Engineer: The target is the response regulatory domain of FleR from Pseudomonas aeruginosa: KVLLVEDDRALREALSDTLLLGGHEFVAVDSAEAALPVLAREAFSLVISDVNMPGMDGHQLLGLIRTRYPHLPVLLMTAYGAVDRAVEAMRQGAADYLVKPFEARALLDLVARHA

The starting binder is a nanobody: EVQLVESGGGLVQPGGSLRLSCAASGFTFSDYSMSWVRQAPGKGLEWIGVIYSGGSTYYNPSLKSLVTISRDNSKNTLYLQMNSLRAEDTATYYCARGYRYDDGGEIYGKLIWGQGTTVTVSS

The two are predicted to dock like this:
């Protein structure tokens, strides 16, 4: 089961469609704050989170997950031109990252590798 | 028990049209996104498109000129209208239940497939 954290509704729906068509069970939430209670009540094999979100951002969420769930891989999605944020995510212990825009296959390949 | 039953397949001549139906039961149909996929003989699955609970659609760009997806929530039925059919459109067509929104705006998704209906495009 994959946890998807993405605040943009259109992208959250497109990614949900992608995960479904790839055969993955998932829960999607619209904020890092909403992700925390979901992580506490359900078991996941992978977290996919946007970096740029209002309130708690993806780096902050990554830090909390690394502390609380050290064996749970986290993939971060970052904007085009934000290479320094991708490097920082890897230094903070992200399992991988995706640069937007990306193809559905790229997402599914990373999900299959890390789930 | 969730069930999806496709119907409306059959033999059709090139250039013809066909409307497929998917009867849904065992869940609140209007809450879910719904998709059509197909599999040609000896090929992998090809996604056709999705219709969201609010009725908006998104299509595989290579097929969007040929297909229209619609839903009738009062009949728990998903439709696929296909036009200008070609031999390469010969396939088994499946409907699939996608995801729903939760009370808190959470999306839950686990794919459920129908049994399929076969369309053969041949002279």
């Amino acid at each position: 089961k994959v946890l998807l954290v993405e605040d943009d509704r259109a992208l959250r729906e497109a990614l949900s469609d992608t995960l479904l068509l790839g055969g993955h069970e998932f829960v999607a939430v619209d904020s890092a704050e909403a992700a925390l209670p979901v992580l506490a009540r359900e078991a996941f094999s992978l977290v996919i989170s946007d970096v740029n979100m209002p309130g708690m951002d993806g780096h902050q969420l990554l830090g909390l997950i690394r502390t609380r769930y050290p064996h749970l891989p986290v993939l971060l999605m970052t904007a085009y031109g934000a290479v320094d944020r991708a490097v920082e995510a890897m230094r903070q212990g992200a399992a991988d990252y995706l640069v937007k825009p990306f193809e559905a296959r790229a997402l599914l390949d990373l999900v299959a590798r890390h789930a | 028990e969730v069930q999806l039953v496709e119907s409306g397949g059959g033999l059709v001549q090139p250039g013809g049209s066909l409307r497929l139906s998917c009867a849904a039961s065992g869940f609140t149909f209007s809450d879910y996104s719904m998709s059509w996929v197909r599999q040609a003989p000896g090929k992998g699955l090809e996604w056709i498109g999705v219709i969201y609970s609010g009725g908006s659609t998104y299509y595989n760009p290579s097929l969007k000129s040929l297909v229209t997806i619609s839903r009738d929530n009062s009949k728990n039925t998903l439709y696929l209208q296909m036009n200008s059919l070609r031999a390469e459109d010969t396939a088994t067509y499946y409907c699939a239940r996608g995801y729903r929104y939760d009370d808190g705006g959470e999306i839950y998704g686990k794919l459920i497939w129908g049994q399929g209906t076969t369309v053969t495009v041949s002279s």

What is the site like?

Analyst: The surface to consider includes a helix carrying Glu13, Asp17, Leu20 and Leu21, a loop leading through Glu25 into a strand from Phe26 to Val29, and a stretch bearing Ala34, Val38, Arg41 and Glu42. It mixes hydrophobic and charged side chains. Numbering is sequential along each chain, with no antibody scheme. All structures and binding changes here are computed, not measured.

Engineer: Call the best design so far the template. Would the L111N mutant, in CDR3, bind better or worse than it?

Analyst: Neither; it is predicted to be about the same. A polar amide replaces a hydrophobic side chain, but neither the start nor the mutant can be placed reliably on the target, so contacts offer no explanation.

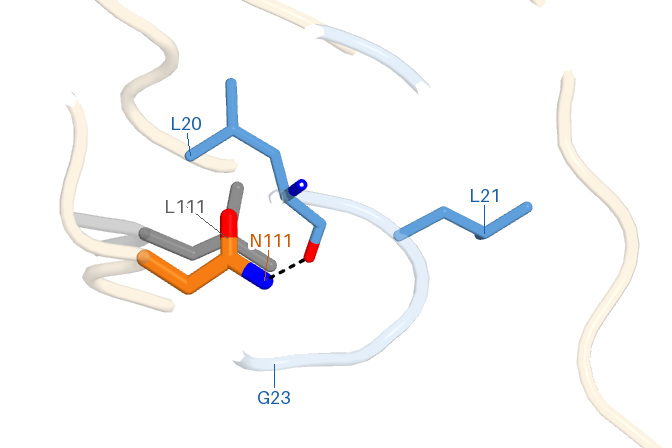
L111N beside target Leu20, Leu21 and Gly23, with the old side chain gray, the new one orange and target residues blue. Each close-up shows one of several predicted models, with close polar atoms joined by dashes; the discussion ignores those that don't recur across predictions.

Engineer: In which direction does G109I, also in CDR3, push binding?

Analyst: Probably downward, by the prediction. Isoleucine adds branched bulk and restricts a backbone that glycine leaves flexible. That may matter, though both poses are uncertain.

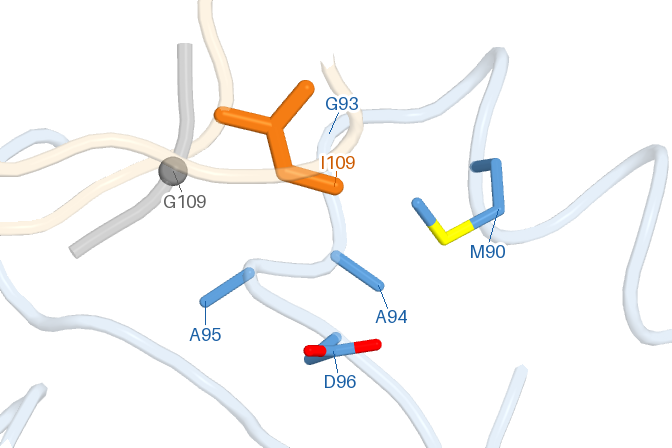
G109I, with the old binder laid onto the new pose, near target Met90, Gly93, Ala94, Ala95 and Asp96.

Engineer: Characterise the binding outcome of Y108A, next door.

Analyst: Essentially unchanged binding is predicted. Removing the aromatic ring has no clear cost, and the binder still lacks a settled position.

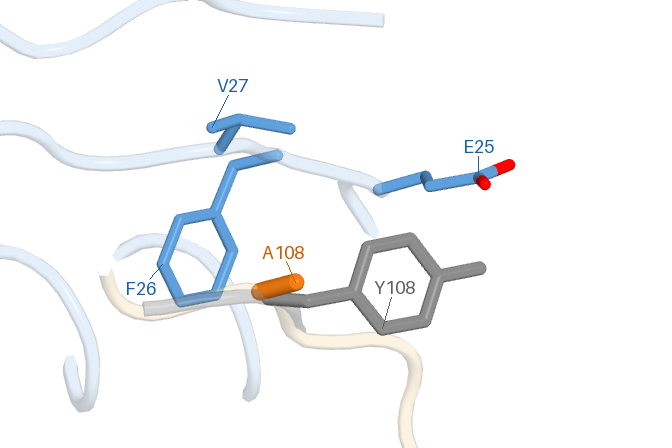
Y108A with target Glu25, Phe26 and Val27.

Engineer: Predict the consequence of K110H, in the same loop, for target engagement.

Analyst: Probably weaker engagement is expected. A flexible, positive side chain becomes a shorter, mostly neutral ring, but there are no dependable contacts to show why that would hurt.

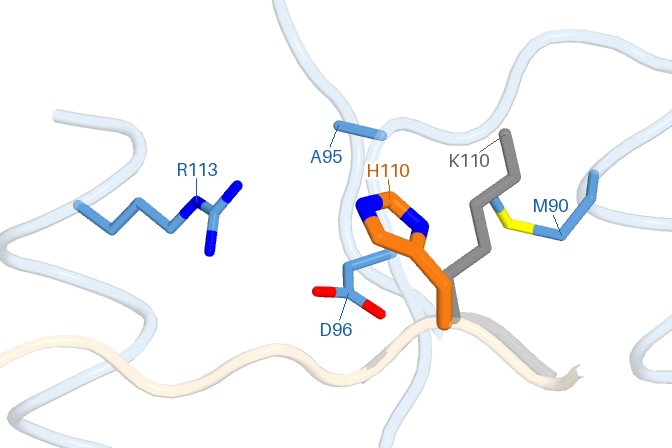
K110H, with the old binder laid onto the new pose, near target Met90, Ala95, Asp96 and Arg113.

Engineer: Can the G109A mutant out-bind the template?

Analyst: No, in the prediction it probably falls short. The pose stays unresolved, but if even a methyl group is unwelcome, this position may need glycine's small size or backbone freedom.

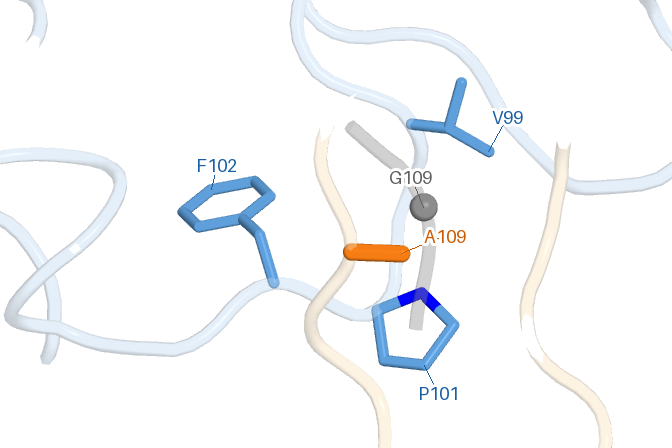
G109A, with the old binder laid onto the new pose, near target Val99, Pro101 and Phe102.

Engineer: Would Y108D bind better or worse than the template?

Analyst: Probably worse, as modelled. Since alanine is tolerated here, the added negative charge is a likelier cause than the missing ring, though no trustworthy pose confirms it.

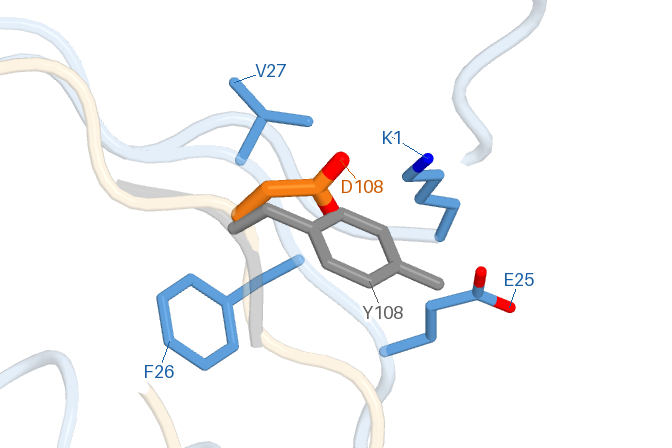
Y108D with target Lys1, Glu25, Phe26 and Val27.

Engineer: Which way does K110R push binding?

Analyst: Predicted binding probably goes down. Arginine keeps the positive charge but ends in a broader, flat group, so shape may count as well as charge. The placement is too uncertain to say more.

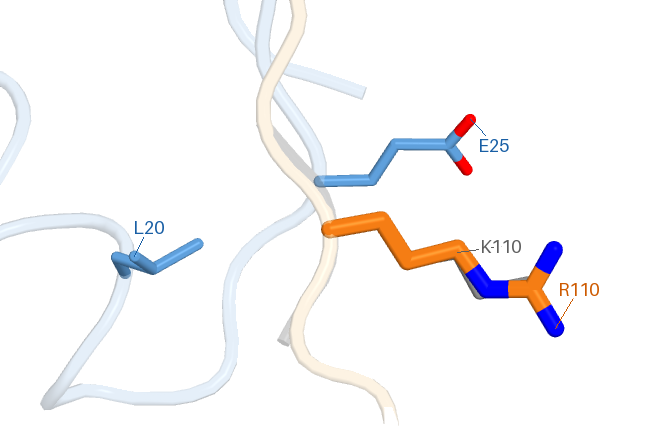
K110R with target Leu20 and Glu25.

Engineer: Characterise the outcome of V50K, in CDR2.

Analyst: Computed binding is about unchanged. Trading a small hydrophobic residue for a long, charged one leaves the pose undetermined. The template is still the starting sequence.

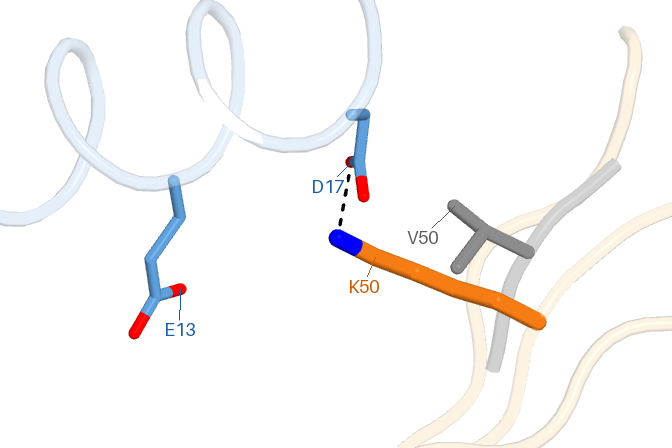
V50K with target Glu13 and Asp17.

Engineer: Predict what E106Y, in CDR3, does to engagement.

Analyst: Stronger engagement is predicted, and this mutant becomes the template. With glutamate there is no reliable pose. Now the binder's Tyr106 rests against target Val27, Val29 and Val38 and hydrogen-bonds to target Glu42. The ring plausibly covers a hydrophobic patch that suits a carboxylate poorly, and tyrosine can pair with an acid that glutamate would repel.

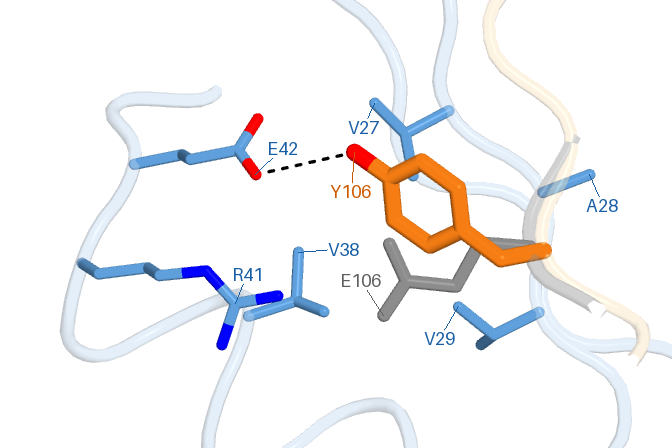
E106Y with target Val27, Ala28, Val29, Val38, Arg41 and Glu42.

Engineer: Can Y52M, in CDR2, out-bind this template?

Analyst: No, it is predicted to fall short. The binder's Tyr52 lies against target Asp17 and hydrogen-bonds to it. Methionine has no hydroxyl to offer that acid, which may be why the mutant loses its defined pose.

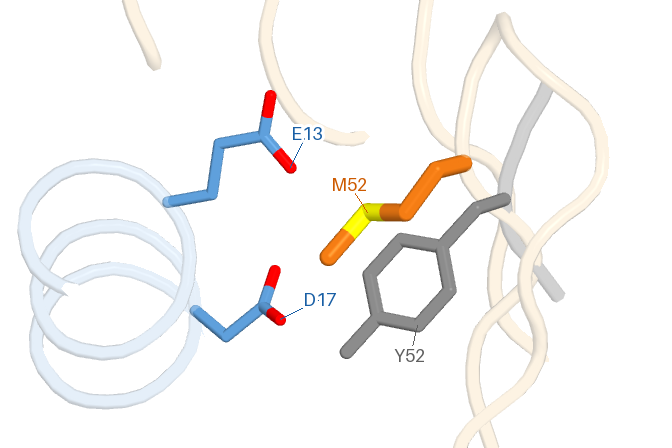
Y52M with target Glu13 and Asp17.

Engineer: With E106Y in place, would K110R bind better or worse than the template?

Analyst: Worse, according to the prediction. The binder's Lys110 sits against target Glu25, whereas with arginine the placement becomes unreliable. Keeping the charge again seems insufficient, and lysine's slimmer tip may fit better.

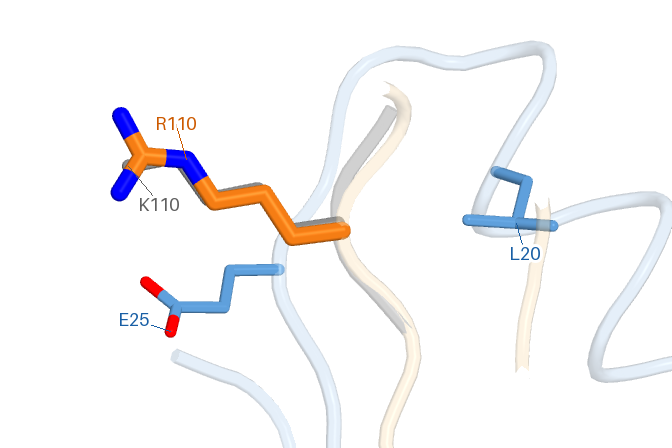
K110R in the Tyr106 binder, with target Leu20 and Glu25.

Engineer: In which direction does L111Y move binding?

Analyst: Steeply downward, as computed. The binder's Leu111 makes hydrophobic contact with target Leu20, and with tyrosine no convincing pose remains. The larger ring may not fit there.

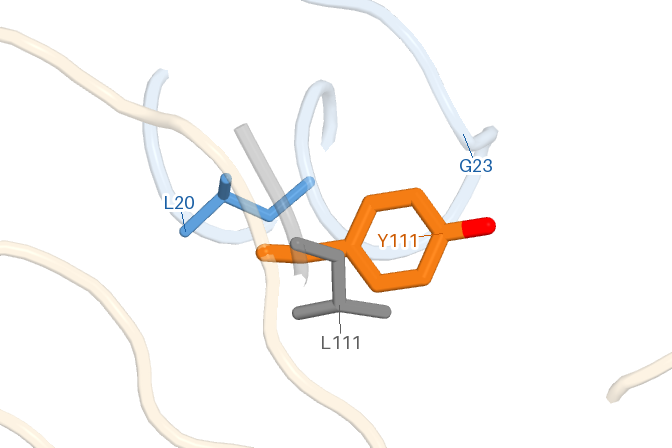
L111Y with target Leu20 and Gly23.

Engineer: Characterise the binding outcome of Y108R.

Analyst: Greatly improved binding is predicted, so Y108R joins E106Y in the template. The binder's Tyr108 touches and hydrogen-bonds to target Glu25. Arg108 instead lies against target Val27 and forms a salt bridge with Glu42, despite the target's positive Lys1 and Arg41 nearby. Elsewhere, binder Tyr106 gains contact with target Ala34, and binder Ile107 with target Glu13, while binder Tyr101 stops packing against that glutamate.

The salt bridge may drive the gain, helped by these shifts. That would fit alanine being neutral and aspartate probably harmful, although those edits belong to the starting background.

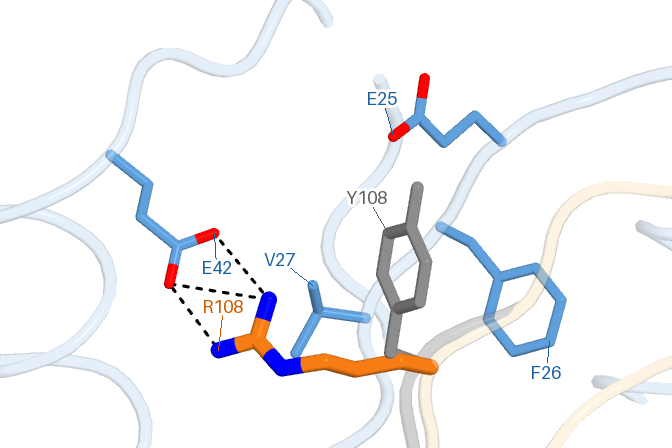
Y108R with target Glu25, Phe26, Val27 and Glu42.

Engineer: Predict the consequence of L111P for engagement.

Analyst: Stronger engagement is expected, and the template takes this edit too. The binder's Pro111 keeps leucine's contact with target Leu20 and also meets the target loop at Gly23, His24 and Glu25. Its compact ring may nestle where tyrosine's cannot, and may steady CDR3. Small size alone is perhaps not enough, since asparagine makes no clear difference in the starting design.

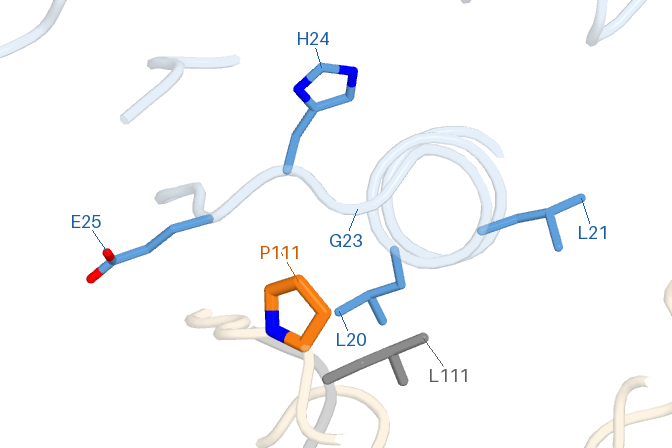
L111P with target Leu20, Leu21, Gly23, His24 and Glu25.

Engineer: Can the G109R mutant out-bind the template?

Analyst: No, its predicted binding falls far short. The binder's Gly109 makes a backbone-to-backbone hydrogen bond with target Phe26, and arginine leaves the binder without a dependable placement. Any side chain may obstruct this close approach to the strand or disfavor the backbone shape it needs, which agrees with the probable losses for alanine and isoleucine.

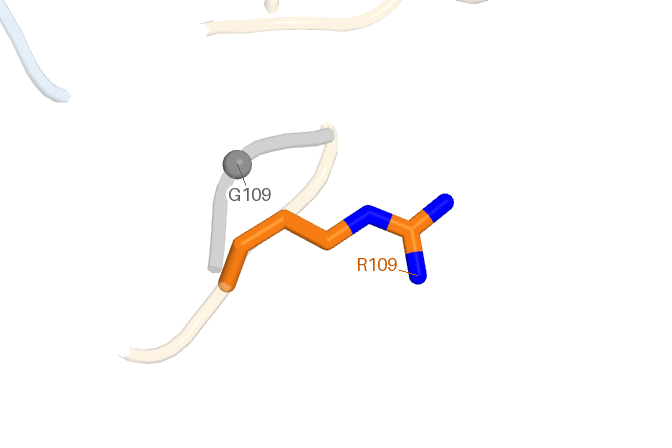
G109R, with the old binder laid onto the new pose and no target residue close enough to draw.

Engineer: Would G98M, in CDR3, bind better or worse than the template?

Analyst: Worse, as modelled. The binder's Gly98 only grazes target Leu20, while Met98 presses against Asp17, Leu20 and Leu21. Binder Tyr99 also gains contact with target Asp17, and binder Tyr101 a hydrogen bond to target Arg9, but binder Ile107 no longer packs against target Ala28. The contacts do not readily explain the loss, though the added bulk may disturb the loop's fit along the strand.

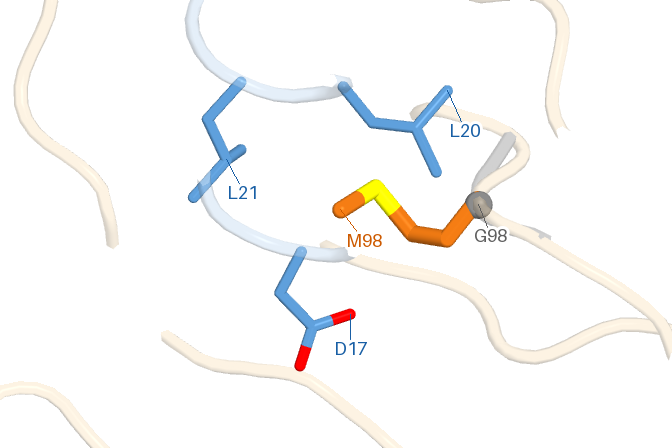
G98M with target Asp17, Leu20 and Leu21.

Engineer: Which design is best overall?

Analyst: The one carrying E106Y, Y108R and L111P. It is predicted to bind far better than the start, and its interface is modelled with confidence. Its sequence is: EVQLVESGGGLVQPGGSLRLSCAASGFTFSDYSMSWVRQAPGKGLEWIGVIYSGGSTYYNPSLKSLVTISRDNSKNTLYLQMNSLRAEDTATYYCARGYRYDDGGYIRGKPIWGQGTTVTVSS

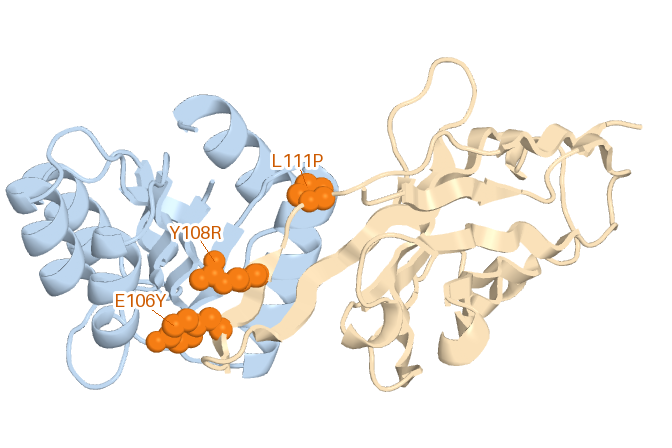
The whole final complex, with the target pale blue, the binder pale orange and the side chains that differ from the start as orange spheres.

Engineer: So what does this target want from a binder?

Analyst: The predictions favor a CDR3 that runs along the target's strand, with backbone hydrogen bonds from binder Ile107 to target Ala28 and from binder Gly109 to target Phe26. Around that pairing, they favor tyrosine at binder position 106, covering target Val29, Ala34 and Val38. Position 108 suits a long, positive side chain that crosses target Val27 to reach Glu42. Lysine is preferred at 110, against target Glu25, and compact proline at 111, against target Leu20 and the adjoining loop.

On the target's helix, the modelled interface pairs acids with hydrogen-bond donors: binder Tyr52 with Asp17, and binder Tyr101 with Glu13. Aromatic rings cover the target's leucines, with binder Tyr99 on Leu20 and framework Trp47 on Leu21. Of these binder residues, only Tyr52 is tested by an edit.

The predictions argue against any side chain at binder position 109, acids at 106 or 108, and added bulk at 98 or 111. They also disfavor methionine in place of Tyr52, and histidine or arginine in place of Lys110. Neither a conserved charge nor a wider spread of contacts guarantees better predicted binding.